Side-chain swaps in a minibinder against a TetR-family regulator

The target was a TetR-family transcriptional regulator from Bacilli, possibly a single domain of it.

Target sequence: MAGNKYEEIAAAAIQLFEQKGYHATSVQDIADAVGLQKGSLYHYIASKEELLLKITHQAINGFVRRLEEIIDTNLPVEERFRQGIRTHMQYITQYLSMSTVLLREAFSLGEPHNEVIRDLTDRYLNLWTQIINEGVAAGVFSVKDSRIAALTILGSCNWVYRWFKEEGKYTAEEIADQMANLFLDGLKKGRT

Starting binder sequence: SSERMEYFYDLAEEAFESGNFNAFMKTAVYGYVSLMADILSGDEEAEEILDEFTDRMSDLLNS

In silico complex, binder last:
Amino acid sequence: MAGNKYEEIAAAAIQLFEQKGYHATSVQDIADAVGLQKGSLYHYIASKEELLLKITHQAINGFVRRLEEIIDTNLPVEERFRQGIRTHMQYITQYLSMSTVLLREAFSLGEPHNEVIRDLTDRYLNLWTQIINEGVAAGVFSVKDSRIAALTILGSCNWVYRWFKEEGKYTAEEIADQMANLFLDGLKKGRT
Amino acid sequence: SSERMEYFYDLAEEAFESGNFNAFMKTAVYGYVSLMADILSGDEEAEEILDEFTDRMSDLLNS
Repeated sequence: MAGNKYEEIAAAAIQLFEQKGYHATSVQDIADAVGLQKGSLYHYIASKEELLLKITHQAINGFVRRLEEIIDTNLPVEERFRQGIRTHMQYITQYLSMSTVLLREAFSLGEPHNEVIRDLTDRYLNLWTQIINEGVAAGVFSVKDSRIAALTILGSCNWVYRWFKEEGKYTAEEIADQMANLFLDGLKKGRT
Repeated sequence: SSERMEYFYDLAEEAFESGNFNAFMKTAVYGYVSLMADILSGDEEAEEILDEFTDRMSDLLNS
């Protein structure tokens, strides 16, 4: 066992939040799922709200770390963009329940937690904007607004959480490759 | 509008049924982006339309 009861609790919460929704999931439901009394659960978490915030923070950092590794390569900007899309799609589909909780539930938290989440998501958006700006500076991409392009790309990629299934007709890799081709065609031609 | 989304859905369905994955993904993503633009401009109905469009895309891909 990883020696971290918190991780067991977080995994159960992710499944419950994804299946029932954040608001419909009680602390008692989570306690039952991990075989603890509710009082014992509170030794590991301060609240359902704090638990969702930590889950959300973990999910966003996963996206950020993966894109940062790609940005730090010496590959041409077009290839870094392709690998960024591929890695994003691989992560979202590999951790589909956690990604669903992030994308569907995270802004249920209210302030000040929403400010933390916005700051984290802005970091990720800025990394995408950076790749696009590098392509524009290199003469490879032509766009009117790199931030709007990044938002459009991320929104389109994130949308996959709502319909992707492992047993579906197309693999995550096939979907990622088609999305990358579509976005690169738009970026190189000055279309979005 | 919901009429525009029926157009995108019909195109996506046709592309999917013919096995044209490139055309399907292009049409699906374009429909999504169009609805997101409506949502960001304050169209209150666009969120419900996006939910329906998404459900129909999911049914095609996973049927």

All structures and changes in binding described here were predicted by computation, and none was observed in an experiment.

1. The first mutant, Y32Q/N62K, was predicted to bind far more weakly than the parent sequence, which at this point was the starting design. In the binder's second helix, Tyr32 had rested against the target's Gly155, Ser156 and Trp159 and hydrogen-bonded to the Gly155 backbone. In its third helix, Asn62 had bonded to the backbone of target Trp163 and touched Lys165. The mutant could not be placed reliably, so its new contacts were unknown. Losing the aromatic ring or bringing a lysine near target Lys165 could each have been costly, and both swaps were dropped.

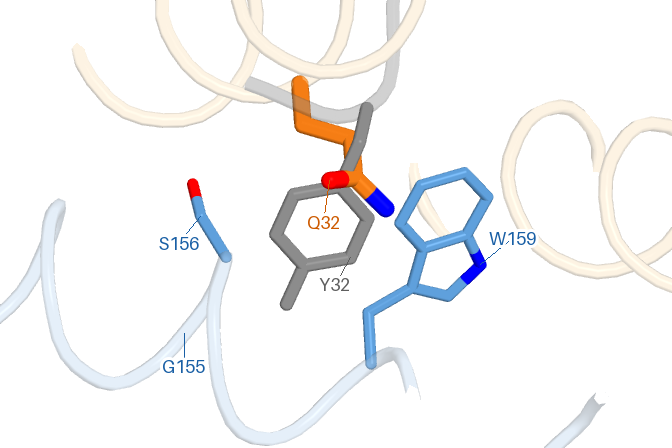
The Y32Q swap beside target Gly155, Ser156 and Trp159, with the old side chain in gray, the new one in orange and the target's residues in blue. Here and below, any dashes link polar atoms that lie close in one sampled model; some don't hold up in repeat predictions, and the text doesn't count them.

2. L61M left predicted binding about the same. Leu61, late in the binder's third helix, had touched target Trp163 and Tyr170 and made a backbone-to-backbone hydrogen bond with Lys169. Methionine kept only the Trp163 contact, and binder Asn62 lost its hydrogen bond as well. Meanwhile binder Val29 reached target Phe183 and binder Met57 reached Trp163, which may have offset those losses. The parent sequence stayed as it was.

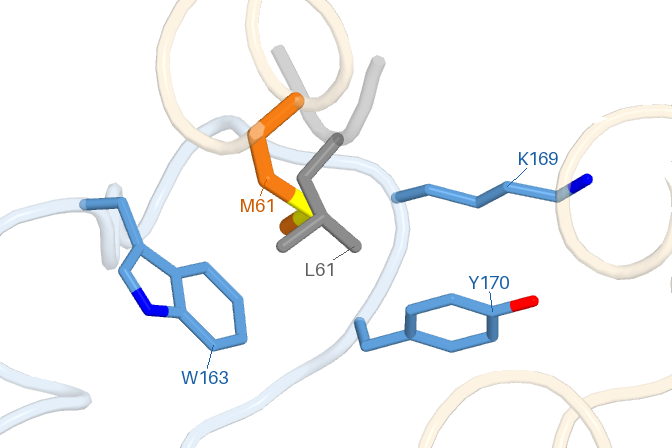
The L61M swap, shown with target Trp163, Lys169 and Tyr170.

3. With D51E/S58D, both in the third helix, the binder was predicted to bind more weakly. Glu51 preserved the salt bridge that Asp51 had made to target Arg162. Asp58 gave up serine's contact with target Trp163 and formed a salt bridge to Lys165. Farther away, binder Phe16, Phe21 and Met25 lost touch with target Lys169, Glu174 and Gln178, respectively. The added charge pair apparently did not repay the lost packing, though neither swap could be blamed alone, and neither was kept.

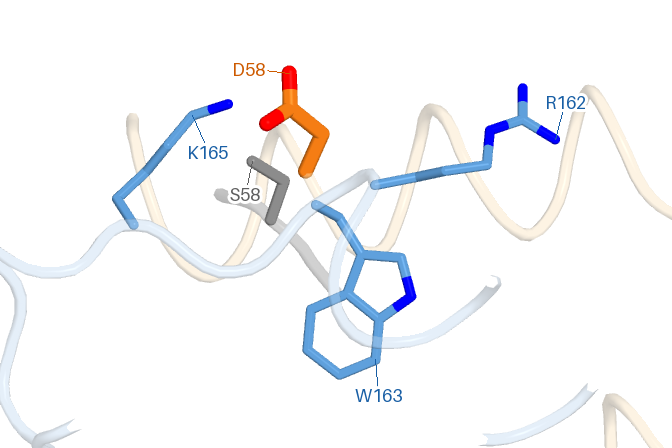
The S58D swap, with target Arg162, Trp163 and Lys165 nearby.

4. V33L made no real difference to predicted binding. Valine in the binder's second helix had leaned on target Thr152, and leucine did the same, while binder Thr54 picked up a contact with target Trp163. The site seemed to have room for a slightly larger hydrophobic side chain without rewarding it, and valine remained.

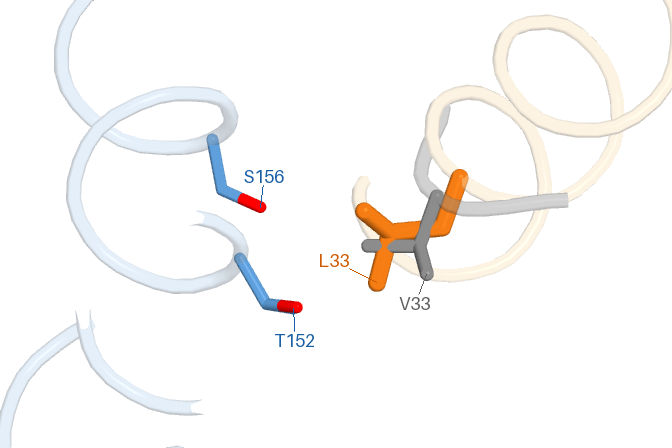
The V33L swap next to target Thr152 and Ser156.

5. The K26Q mutant was predicted to bind more weakly. Lys26, in the binder's second helix, had lain against target Leu182, a contact suited to the long hydrocarbon stem of a lysine. Glutamine is shorter and uncharged, and either difference might have mattered. The modelled complex was too uncertain to show what it did, and the swap was set aside.

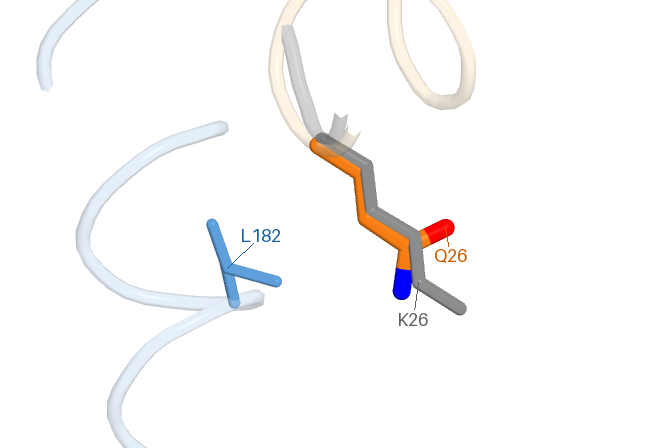
The K26Q swap and target Leu182.

6. Weaker binding was also predicted for S58M. The binder's small Ser58 had sat against target Trp163, and methionine might have seemed a natural partner for that ring. However, no trustworthy arrangement of the complex emerged. Crowding by the longer side chain was one possible explanation, and the parent sequence kept its serine.

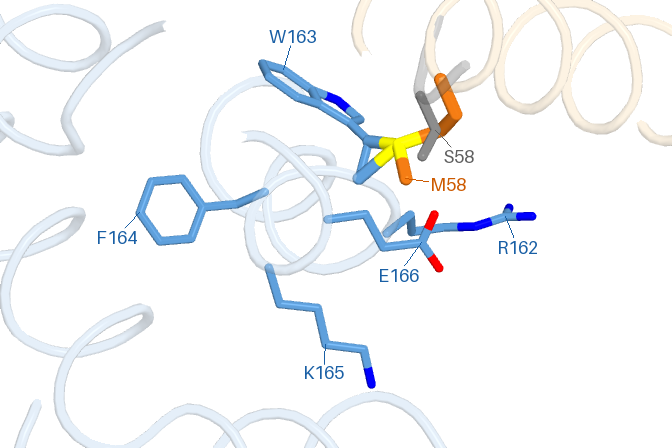
The S58M swap beside the target stretch of Arg162, Trp163, Phe164, Lys165 and Glu166.

7. M57I was predicted to bind far more tightly. Methionine in the binder's third helix had touched target Trp159, and isoleucine touched the same residue, so the contacts alone did not explain the gain. Isoleucine is branched close to the backbone and has fewer conformations to give up on binding, so it may have offered the indole ring a firmer hydrophobic surface. This mutant became the parent sequence.

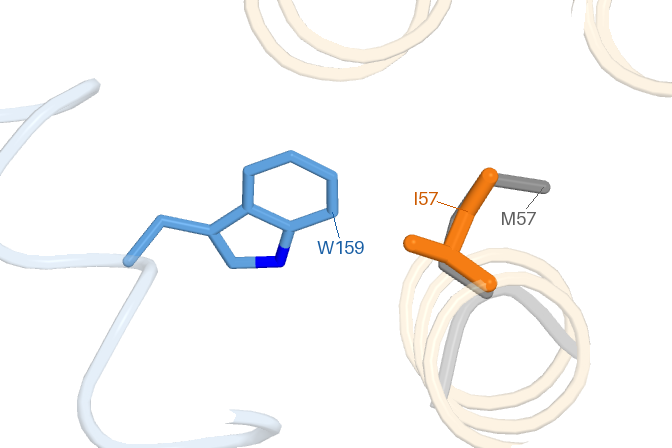
The M57I swap against target Trp159.

8. On that new background, S58E was predicted to bind more weakly. The binder's glutamate retained serine's contact with target Trp163 and added a salt bridge to Lys165, so the contacts gave no obvious reason for the decline. Exposed salt bridges often contribute little, since both charges are already well served by water. Together with the aspartate and methionine mutants, the result suggested a preference for a small side chain here, and the swap was discarded.

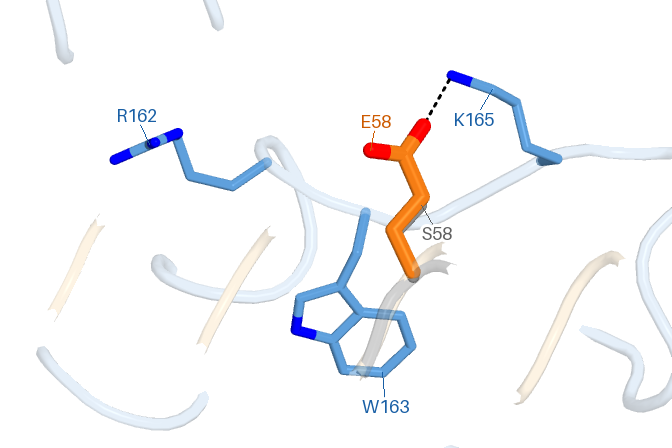
The S58E swap among target Arg162, Trp163 and Lys165.

9. S58K put the opposite charge at that position, and the mutant was predicted to bind more weakly than the parent sequence. Lysine still touched target Trp163, and binder Val29, Thr54 and Ile57 gained contacts with target Phe183, Trp159 and Trp163, respectively. But the hydrogen bonds from binder Leu61 and Asn62 to the target's backbone disappeared. Since acidic, basic and nonpolar replacements had all fared worse, size looked a likelier common cause than charge. Ser58 stayed.

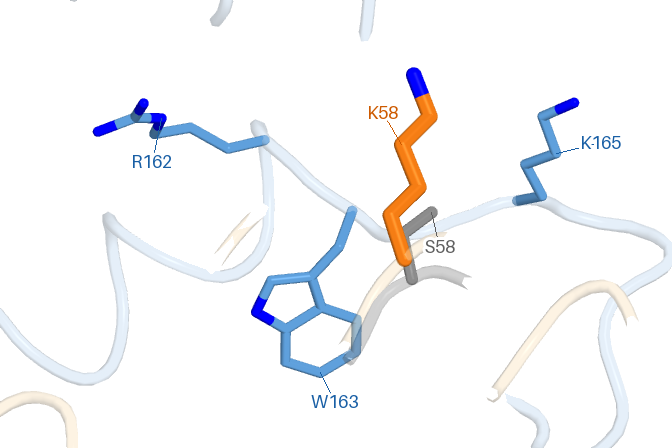
The S58K swap, drawn with target Arg162, Trp163 and Lys165.

10. For A28Y, predicted binding was essentially unchanged. Alanine in the binder's second helix had touched target Trp159, whereas tyrosine reached Trp163 and hydrogen-bonded to it. Binder Leu50 and Thr54 gained contacts with Trp159, while binder Phe53 and Ile57 lost theirs. The large ring thus seemed to redistribute the packing around the target's tryptophans without improving it, and it was not carried forward.

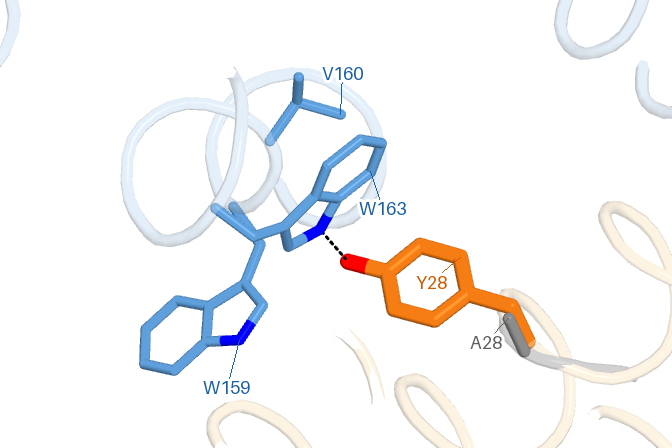
The A28Y swap near target Trp159, Val160 and Trp163.

11. The V29L mutant was predicted to bind about as tightly as the parent sequence. Valine in the second helix had contacted target Leu182, and leucine met Trp159 and Met179 instead. Binder Asn22 gained a hydrogen bond to target Gln178 and binder Thr54 a contact with Trp159, but binder Tyr30 came away from Leu182. This looked like an even trade within a hydrophobic patch, and valine was retained.

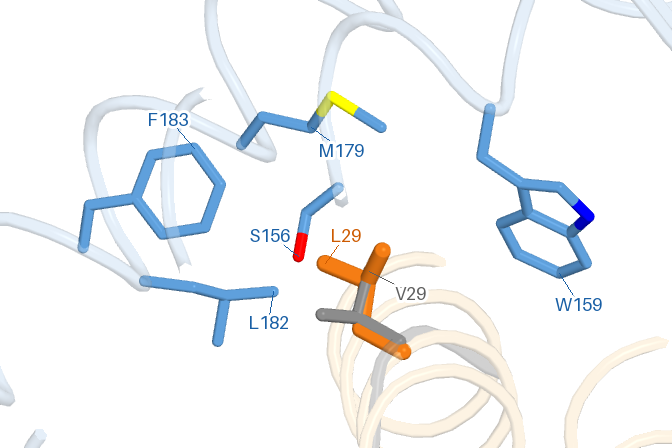
The V29L swap, surrounded by target Ser156, Trp159, Met179, Leu182 and Phe183.

12. Y32E/F53W was predicted to bind far more weakly. Binder Tyr32 had covered target Gly155, Ser156 and Trp159 and bonded to the Gly155 backbone, while Phe53, in the third helix, had also bordered Trp159. The mutant had no dependable binding position. Glutamate would bring a charge to a surface formerly covered by a ring, and tryptophan might have been too bulky. Both mutants lacking Tyr32 had suffered large predicted losses, which pointed to that residue, although each carried a second swap. The parent sequence was unchanged.

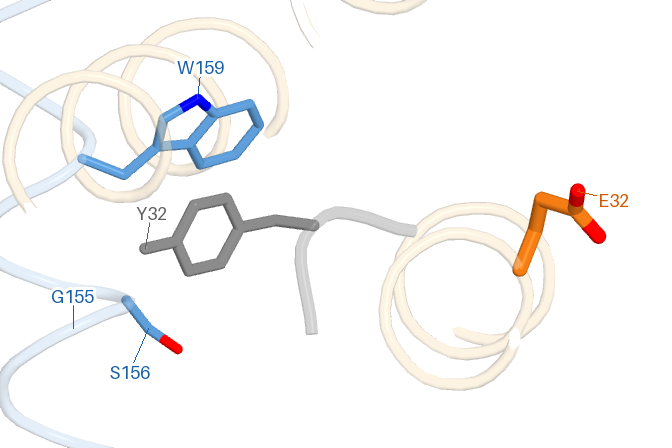
The Y32E swap, with the mutant laid onto the earlier design's pose, beside target Gly155, Ser156 and Trp159.

13. N22Q/L50F was predicted to bind more tightly. In the binder's second helix, Gln22 only grazed target Gln178, just as asparagine had. In the third, Leu50 had made only glancing contact with target Trp159 and Arg162, whereas phenylalanine settled against Trp159. Added aromatic packing was the more plausible source of the gain, but the swaps were never tested apart. Both joined M57I in the parent sequence.

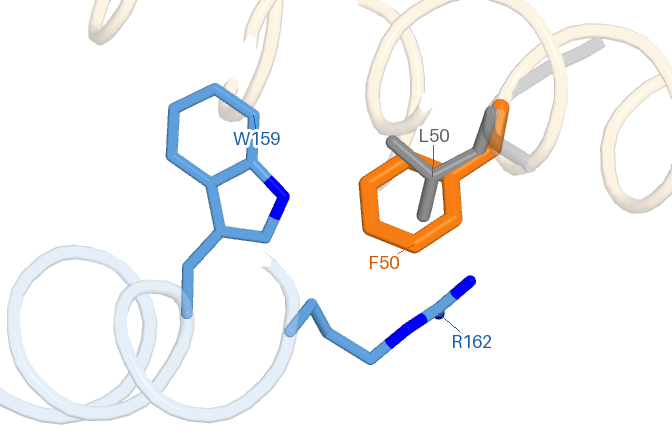
The L50F swap alongside target Trp159 and Arg162.

14. K26M lowered the predicted binding strength. The binder's methionine lay against target Leu182 as lysine had, so the contacts did not account for the difference. Both this swap and the earlier glutamine removed a positive charge, which suggested that the charge or the full length of lysine mattered, even though no salt bridge was seen. Lys26 was kept.

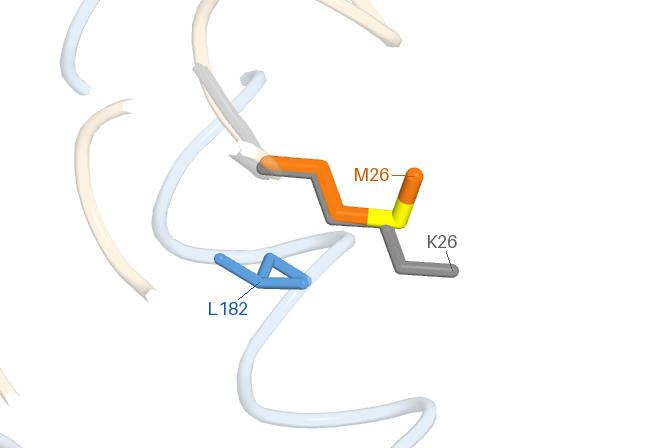
The K26M swap next to target Leu182.

15. The F21L/S58K mutant was predicted to bind more weakly. Phe21, early in the binder's second helix, had spanned target Tyr170, Glu174, Ile175 and Gln178. The smaller leucine lost Ile175, which binder Met25 picked up. Lys58 again touched target Trp163, binder Thr54 and Ile57 again gained contacts with the target's tryptophans, and binder Leu61 and Asn62 again lost their hydrogen bonds. Because S58K had been unfavorable by itself, the cost of F21L, if any, remained unclear. Neither swap was adopted.

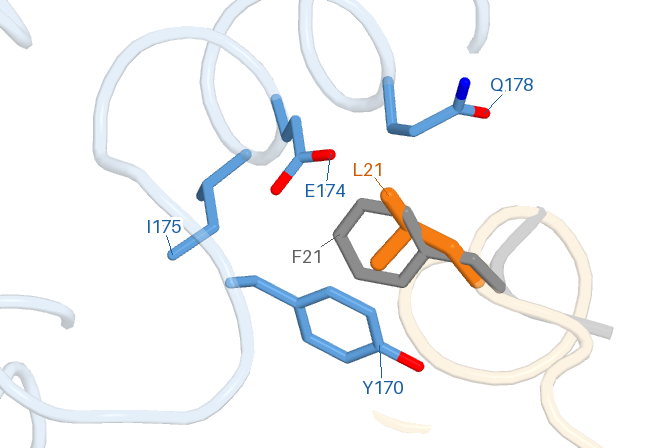
The F21L swap, facing target Tyr170, Glu174, Ile175 and Gln178.

16. I49A/L61I, both in the third helix, produced little change in predicted binding. Neither isoleucine nor alanine at binder position 49 touched the target consistently. Ile61 preserved leucine's contacts with target Trp163 and Tyr170 and the backbone hydrogen bond to Lys169, while binder Ile57 gained a contact with Trp163. One branched hydrophobic residue apparently stood in well for another, but with no advantage the parent sequence was left alone.

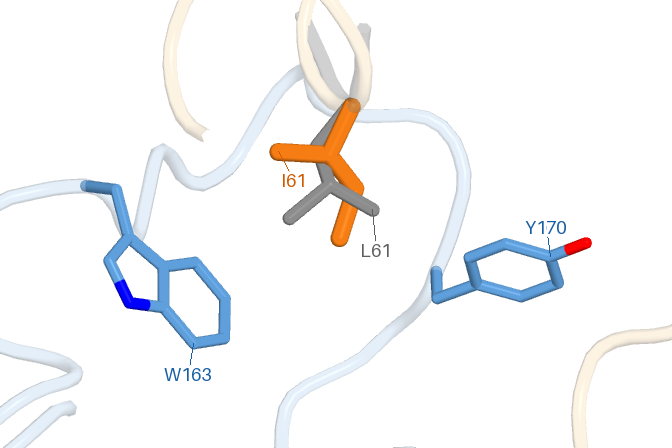
The L61I swap with target Trp163 and Tyr170.

The best design therefore carried N22Q/L50F/M57I. It was predicted to bind far more tightly than the starting design, and its interface was modelled with confidence.

Final binder sequence: SSERMEYFYDLAEEAFESGNFQAFMKTAVYGYVSLMADILSGDEEAEEIFDEFTDRISDLLNS

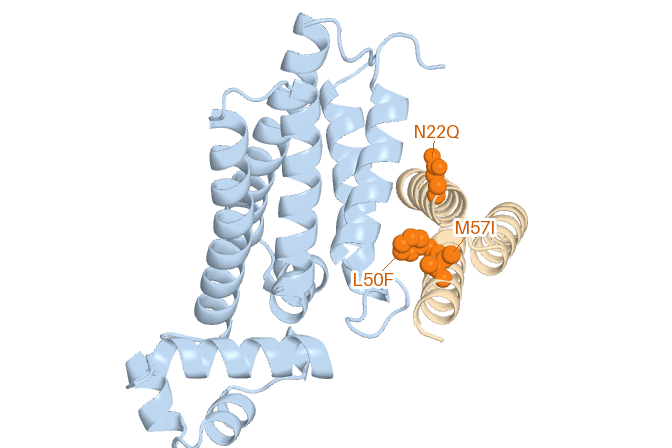
The whole final complex, with the target in pale blue, the binder in pale orange and the side chains that differ from the start as orange spheres.

What the predictions favored above all was close hydrophobic packing around target Trp159. The binder supplied it with Ala28, Tyr32, Phe50, Phe53 and Ile57, and isoleucine at 57 gave the clearest gain from a single swap. Tyrosine at 32 offered both a ring and a hydrogen bond to the target's Gly155 backbone. A further patch, running from target Tyr170 to Phe183, was covered by binder Phe16, Phe21, Met25, Val29, Tyr30 and Lys26, where lysine was preferred to glutamine or methionine. Polar contacts completed the modelled interface: binder Asp51 paired with target Arg162, Thr54 hydrogen-bonded to Trp159, and Leu61 and Asn62 held the target's backbone.

The predictions tolerated similar hydrophobic residues at binder positions 29, 33 and 61, and even tyrosine at 28, without rewarding them. They argued against replacing Lys26 and, less directly, against trading Tyr32 for a polar or charged side chain. They consistently favored the small serine at binder position 58 over every larger residue tried, even those that formed a salt bridge with target Lys165.